The target is the thiamine biosynthesis protein ThiS from a Verrucomicrobiota bacterium.

Target sequence: MERLGHGAYRDVKIIVNGQSHSIADPQTIDGLVQELKLIPETLLIEHNGKALHRGEWQRRAMQDGDKIELIRVVAGG

Starting minibinder: SFEEEARQMVELLVRAIRGVKRNYYRRARESGSPEERRRLIREMKREIRNLIRLGKEIYGDEYMGGLEALQ

Backbone model:
């Protein structure tokens, strides 16, 4: 069977801020941030309760059932 | 770098916390109910505490400890 346009299959389910989300396997936290079109510099992220700084996101792969908490820090006003 | 990320986040958190305070204090002043004003202030403090906690967990007290002064 031919691959679907050179992309990865979406075959992993994670929980993002309490909501189910399907992602490609493999996919990293950085990849999730890009897929959700979020601004990296404004995010605080926990992966399965573990706090991550932005430099770690490229090295943190996600697995089925993983829990991701994303908090957007926005300037007041 | 980690140091650069931390400094950028501190600056953003300072501005965000000040904005949260301005918003909640304005709403509290505009409220017609003492009970609602107290609820708003409690909610504000909880929100600020959570931001500081998470910032410290990610980047450490060395960079984030000064945020306590904004509570």
């Amino acid at each position: 069977m031919e691959r679907l346009g050179h992309g990865a299959y979406r075959d992993v389910k994670i929980i993002v801020n309490g909501q189910s989300h399907s992602i490609a396997d493999p996919q990293t936290i950085d990849g999730l941030v890009q897929e959700l079109k979020l601004i990296p510099e404004t995010l605080l992220i926990e992966h399965n309760g573990k706090a991550l700084h932005r430099g770690e996101w490229q090295r943190r792969a996600m697995q089925d059932g993983d829990k991701i908490e994303l908090i957007r820090v926005v300037a007041g006003g | 770098s980690f140091e650069e990320e931390a400094r950028q986040m501190v600056e953003l958190l300072v501005r965000a916390i000040r904005g949260v305070k301005r918003n909640y204090y304005r709403r509290a002043r505009e409220s017609g109910s003492p009970e609602e004003r107290r609820r708003l202030i409690r909610e504000m403090k909880r929100e600020i505490r959570n931001l500081i906690r998470l910032g410290k967990e990610i980047y450490g007290d060395e960079y984030m400890g000064g945020l306590e002064a904004l509570q």

All structures, and every verdict on whether binding rose, fell or held, were computed rather than measured.

## Round 1: binder Leu12 and Ile58

Against the starting design, glutamate in place of Leu12 with valine in place of Ile58 likely lost on binding. Leu12 had rested on the target's Thr42, Val73 and Ala75, whereas glutamate only grazed target Glu41 and Val73. The shorter valine kept target Leu44, Ala51 and His53 but lost Leu52. Both edits gave up nonpolar contact, so either could have been responsible. The starting sequence remained the working design.

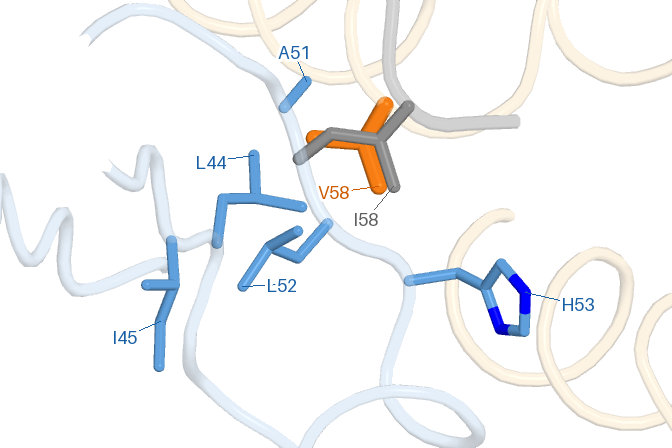
Valine in place of Ile58 near target Leu44, Ala51, Leu52 and His53, with the old side chain gray, the new one orange and target residues blue. Throughout, dashed lines are the polar contacts of just the one model drawn; a bond that most other predictions lack is treated as absent in the text.

## Round 2: binder Arg18 and Asn50

With glutamate in place of Arg18 and arginine in place of Asn50, the binder was predicted to bind more avidly. Position 18 made no lasting target contact in either form. Asn50, on the second helix, had only brushed target Ile71, while the longer arginine lay against it and formed a salt bridge with target Glu69. That offered a plausible explanation, but the edits were not tested apart. Both entered the working design.

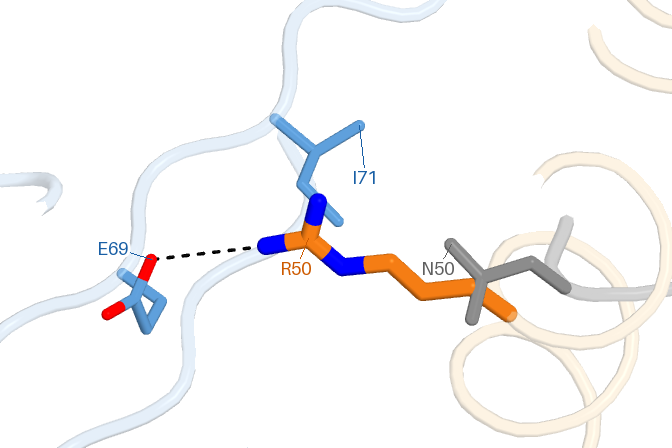
Arginine in place of Asn50, with target Glu69 and Ile71.

## Round 3: binder Glu30

Arginine in place of Glu30 left predicted binding about as it was. Neither side chain on this part of the first helix engaged the target, which probably explained why reversing the charge mattered so little. Glu30 stayed.

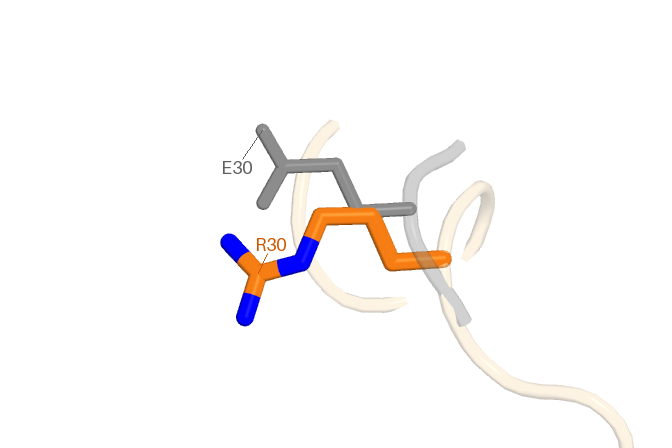
Arginine in place of Glu30, with no target residue close enough to draw.

## Round 4: binder Val20

In the variant with lysine in place of Val20, the modelled hold on the target was stronger. Valine had made no steady contact, and lysine just reached Gly77, the target's last residue. So faint a touch explained little, although a positive charge may have suited the carboxylate that ends the target chain. Lys20 joined the working design.

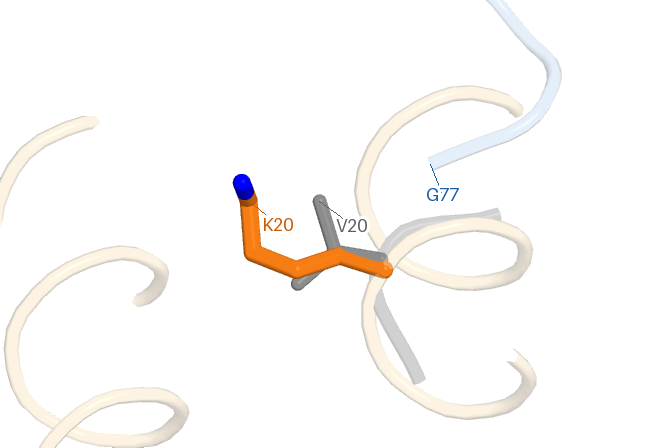
Lysine in place of Val20, with target Gly77.

## Round 5: binder Glu62

With lysine in place of Glu62, the binder was expected to bind about as tightly. This third-helix position stayed clear of the target in both forms. Binder Lys20 gained a hydrogen bond to the backbone of target Gly77, without evident benefit. The edit was not kept.

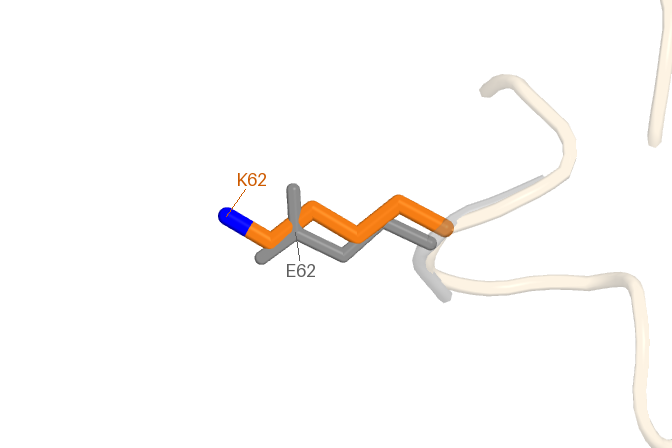
Lysine in place of Glu62, with no target residue in drawing range.

## Round 6: binder Leu12 and Glu57

Valine in place of Leu12 and alanine in place of Glu57 made the binder a worse predicted partner. Leu12 by now leaned on target Thr42, and valine met target Val73 instead. Alanine removed a like-charge approach to target Glu46 but kept little of Glu57's packing on target Ala51.

Binder Glu5 gained backbone hydrogen bonds but lost its packing on target His53 and its salt bridge with target Arg54, while binder Met9 left target Val73. These losses apparently outweighed any relief of repulsion, and neither edit was kept.

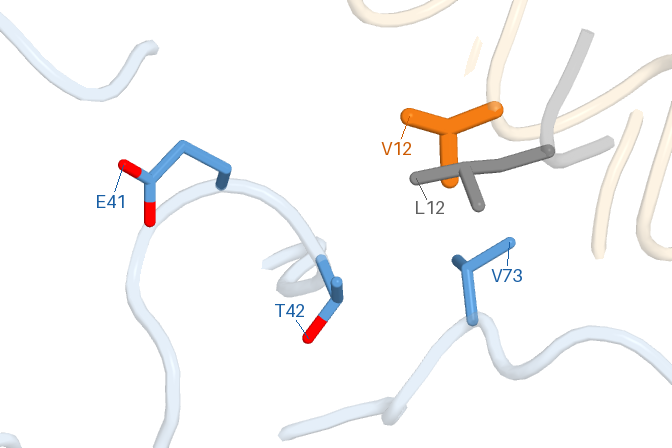
Valine in place of Leu12, with target Glu41, Thr42 and Val73.

## Round 7: binder Leu54 and Glu57

Against the working design, phenylalanine in place of both Leu54 and Glu57 likely lost heavily on binding. Leu54 had sat on the target's strand residues Leu44, Glu46 and Ile71. Its replacement kept these and added target Ala51, which Phe57 also touched. However, binder Arg53 lost its salt bridge with target Glu46, binder Ile58 left target Leu52, and binder Glu5 no longer lay against target His53. The added bulk may have displaced neighbouring contacts. The pair was dropped.

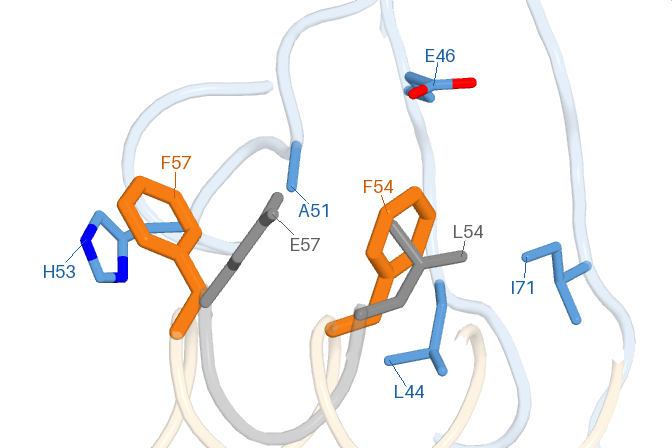
Phenylalanine in place of Leu54 and Glu57, with target Leu44, Glu46, Ala51, His53 and Ile71.

## Round 8: binder Leu12 and Leu54

With phenylalanine in place of Leu12 and alanine in place of Leu54, the binder was modelled as binding far less avidly. The ring reached target Glu41 as well as Thr42, but alanine retained only target Leu44, giving up Glu46 and Ile71. The binder's Arg53 salt bridge and Glu5 packing on target His53 disappeared again. An underfilled site at position 54 was a plausible cause, though Phe12 could have contributed. Both leucines stayed.

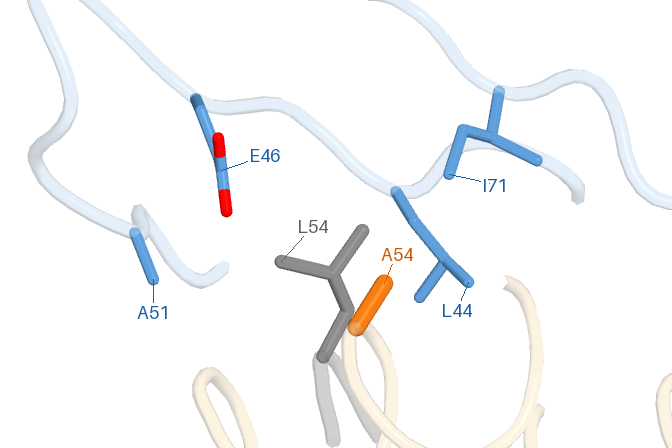
Alanine in place of Leu54, with target Leu44, Glu46, Ala51 and Ile71.

## Round 9: binder Leu54

Tyrosine in place of Leu54 greatly weakened predicted binding. Locally it looked productive, touching target Leu44, Ile45, Glu46 and Ala51 and hydrogen bonding to the backbone of target Ile45 and Leu52. Yet it left target Ile71, and on the binder's first helix, Phe2 lost its packing on target His53 and Glu5 its packing on target His53 and Arg54.

This lone edit, together with the phenylalanine and alanine variants, suggested that a medium aliphatic side chain here let both helices seat properly. Leu54 was retained.

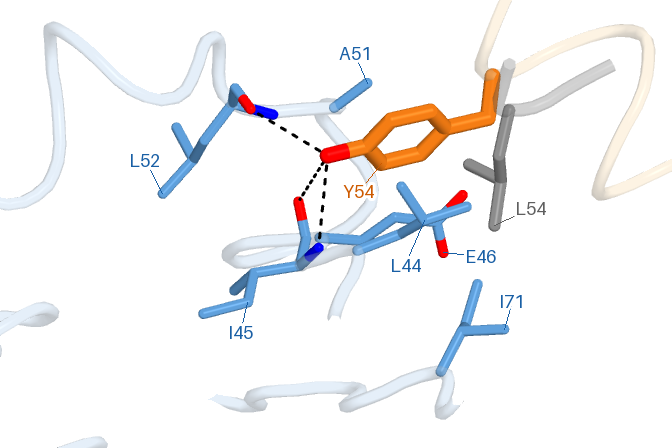
Tyrosine in place of Leu54, with target Leu44, Ile45, Glu46, Ala51, Leu52 and Ile71.

## Round 10: binder Glu5 and Met9

With tyrosine in place of Glu5 and asparagine in place of Met9, the computed hold on the target was much weaker. Glu5 had made a hydrogen bond to target His53 and a salt bridge with target Arg54, while Met9 had covered target Leu44 and Val73. The variant could not be placed reliably, so its contacts were unknown. Removing a charge pair and putting a short amide over hydrophobic residues could each have hurt. Neither edit was kept.

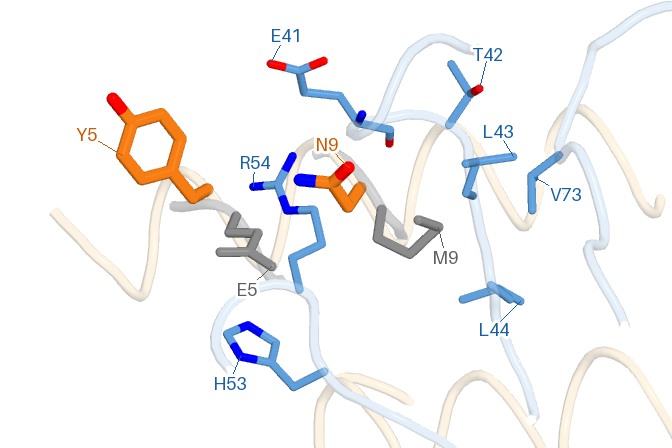
Tyrosine in place of Glu5 and asparagine in place of Met9, laid onto the earlier design's pose near target Leu44, His53, Arg54 and Val73.

## Round 11: binder Ala16 and Lys20

With lysine in place of Ala16 and isoleucine in place of Lys20, the binder was expected to bind roughly as tightly. Ala16 had skimmed the target's tail, and lysine settled against target Val73. Isoleucine lost the light touch on target Gly77. The edits may have offset each other, since a positive charge remained near the tail. The working design was unchanged.

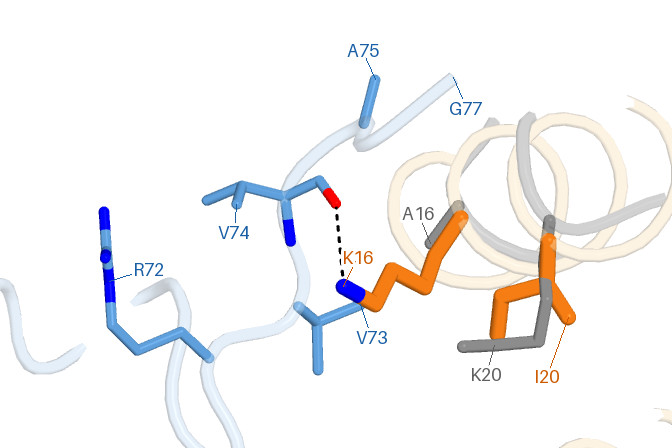
Lysine in place of Ala16 and isoleucine in place of Lys20, with target Arg72, Val73, Val74, Ala75 and Gly77.

## Round 12: binder Pro34

Glutamate in place of Pro34 made no real difference to predicted binding. Neither residue, at the start of the second helix, had a stable contact with the target. Pro34 stayed.

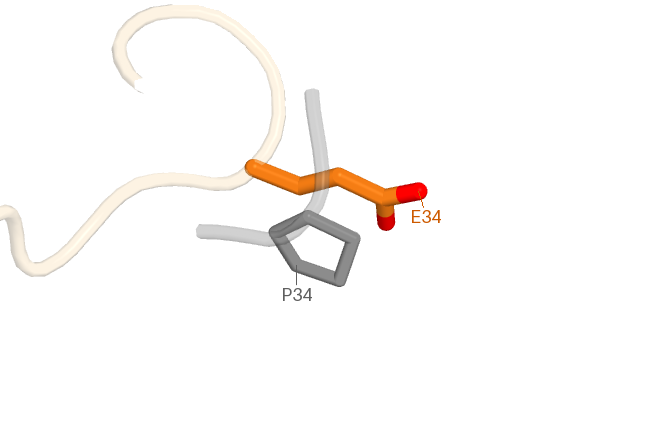
Glutamate in place of Pro34, with no target residue near enough to show.

## Round 13: binder Lys45

Against the working design, glutamate in place of Lys45 likely tied on binding. Although the second helix supplied much of the interface, this position took no steady part with either charge. Lys45 was retained.

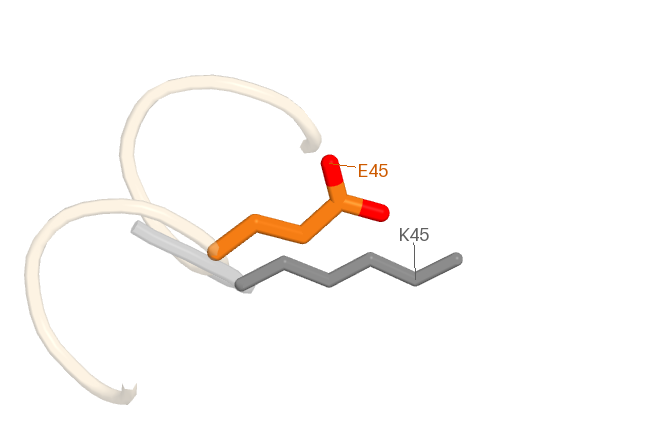
Glutamate in place of Lys45, with no target residue close enough to appear.

## Round 14: binder Arg50

With lysine in place of Arg50, the binder was predicted to bind much as before. In the working design, arginine bridged to both Glu46 and Glu69 of the target and lay on its Ile71. Lysine kept Glu46 and Ile71, so the Glu69 bridge appeared dispensable. Arg50 stayed.

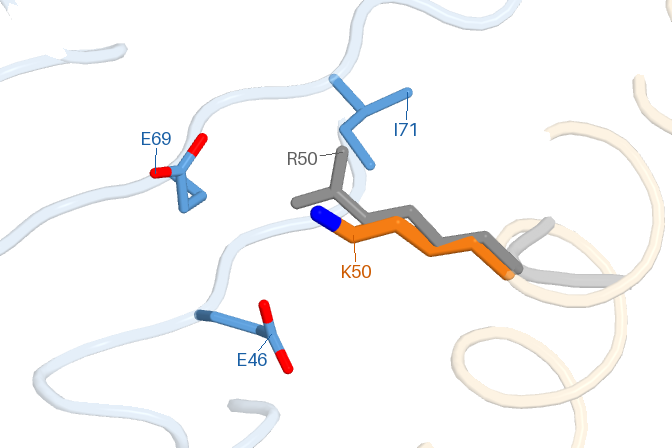
Lysine in place of Arg50, with target Glu46, Glu69 and Ile71.

## Round 15: binder Arg50

Valine in place of Arg50 left computed binding essentially as it was. It lost both salt bridges and only grazed target Ile71. Exposed ion pairs often contribute little because water competes for the charges, which may have applied here. The result also cast doubt on crediting the gain in round 2 to arginine's bridge. Valine was not adopted.

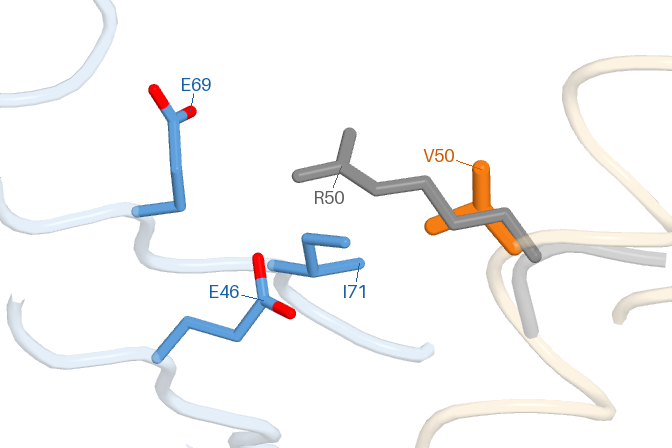
Valine in place of Arg50, with target Glu46, Glu69 and Ile71.

## Round 16: binder Lys20

With arginine in place of Lys20, the modelled hold on the target was about unchanged. Arginine traded the touch on target Gly77 for a hydrogen bond to the backbone of target Arg72, and binder Ala16 settled onto target Val73 and Val74. The tie suggested that positive charge near the tail mattered more than any particular contact. Lys20 stayed.

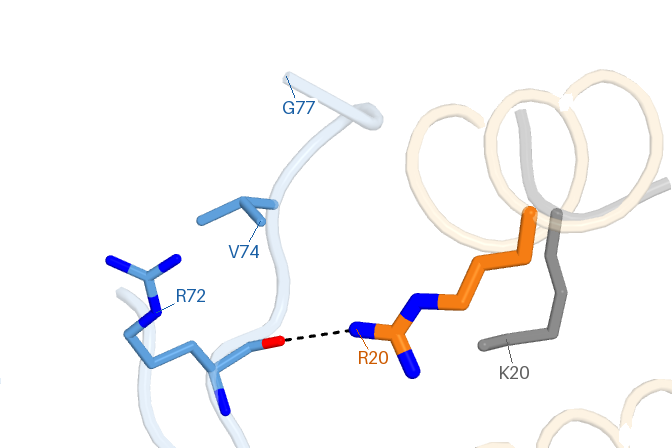
Arginine in place of Lys20, with target Arg72, Val74 and Gly77.

## Round 17: binder Ile58

With phenylalanine in place of Ile58, the binder was expected to bind far less tightly. Isoleucine had fitted against target Leu44, Ala51, Leu52 and His53, whereas the ring left His53 and reached target Ile45 and Glu46. Binder Glu5 also lost its packing on target His53, and binder Arg50 lost target Glu69 and Ile71. The site seemed to need a particular shape, and extra hydrophobic surface was no substitute. Ile58 was retained.

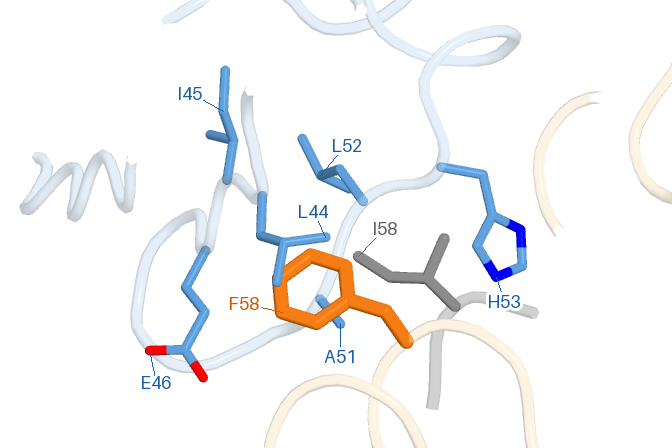
Phenylalanine in place of Ile58, with target Leu44, Ile45, Glu46, Ala51, Leu52 and His53.

## Round 18: binder Arg15 and Tyr59

Valine in place of Arg15 and leucine in place of Tyr59 made predicted binding much worse. Arg15 had lain against target Ala75, and Tyr59 against target His53. No dependable pose emerged for the variant, so contacts could not explain the result, though lost reach or lost aromatic packing may have mattered. Both edits were discarded.

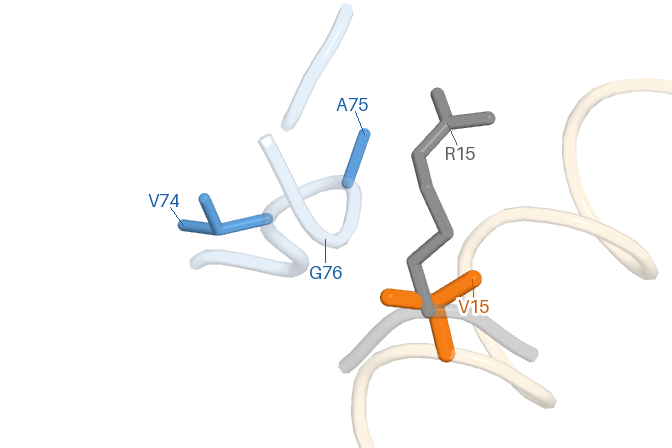
Valine in place of Arg15, with target Val74, Ala75 and Gly76.

## Round 19: binder Leu12 and Ile58

Against the working design, proline in place of Leu12 with leucine in place of Ile58 likely lost badly on binding. Proline gave up target Thr42, and leucine kept only target Leu44. The binder shifted, and its Glu5 lost the hydrogen bond to target His53 and its packing on target His53 and Arg54. Proline may have distorted the first helix, and leucine branches differently from isoleucine, but their effects could not be separated. Neither was kept.

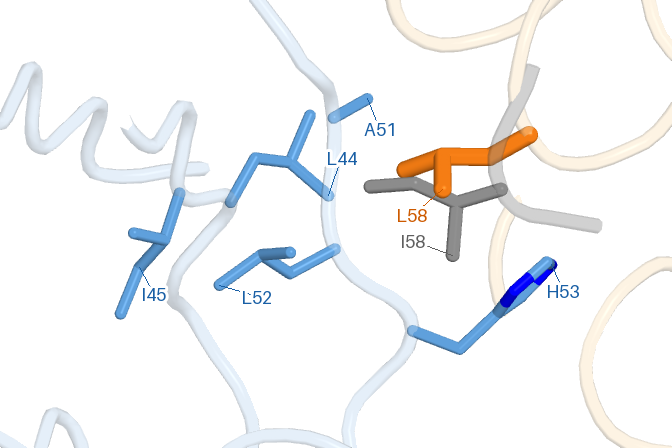
Leucine in place of Ile58, with target Leu44, Ile45, Ala51, Leu52 and His53.

## The resulting design

The best design was the one reached in round 4, with glutamate in place of Arg18, lysine in place of Val20 and arginine in place of Asn50. It was predicted to bind far better than the start, with a confidently modelled interface.

Final sequence: SFEEEARQMVELLVRAIEGKKRNYYRRARESGSPEERRRLIREMKREIRRLIRLGKEIYGDEYMGGLEALQ

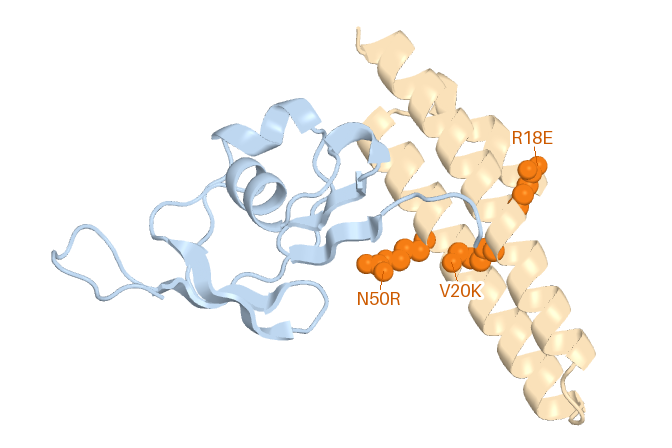
The final complex, with the target pale blue, the binder pale orange and the side chains that differ from the start as orange spheres.

## What the predictions favored

The predictions favored closely fitted aliphatic side chains over the target's Leu44 and its neighbours: binder Leu54 reaching target Ile71, and binder Ile58 reaching target Ala51, Leu52 and His53. An aromatic ring at either position was enough to cause a large predicted loss, and smaller residues also fared poorly, though only in paired edits.

Around target His53, the favored arrangement had binder Phe2 and Tyr59 supplying rings, and binder Glu5 supplying a hydrogen bond and an acidic partner for target Arg54. Losing Glu5's packing on that histidine repeatedly accompanied weaker predicted binding. Binder Met9, Leu12 and Leu13 covered target Leu44, Thr42 and Val73, while binder Arg15 met target Ala75 and binder Arg53 paired with target Glu46. None of these was edited alone, so their individual worth remained uncertain.

A positive side chain near the target's tail, lysine or arginine at binder position 20, was also favored. Position 50 tolerated arginine, lysine or valine, and the edits at 30, 34, 45 and 62 mattered little. The predictions argued against extra bulk at 54 and 58, and more tentatively against polar residues or proline on the first helix's hydrophobic face.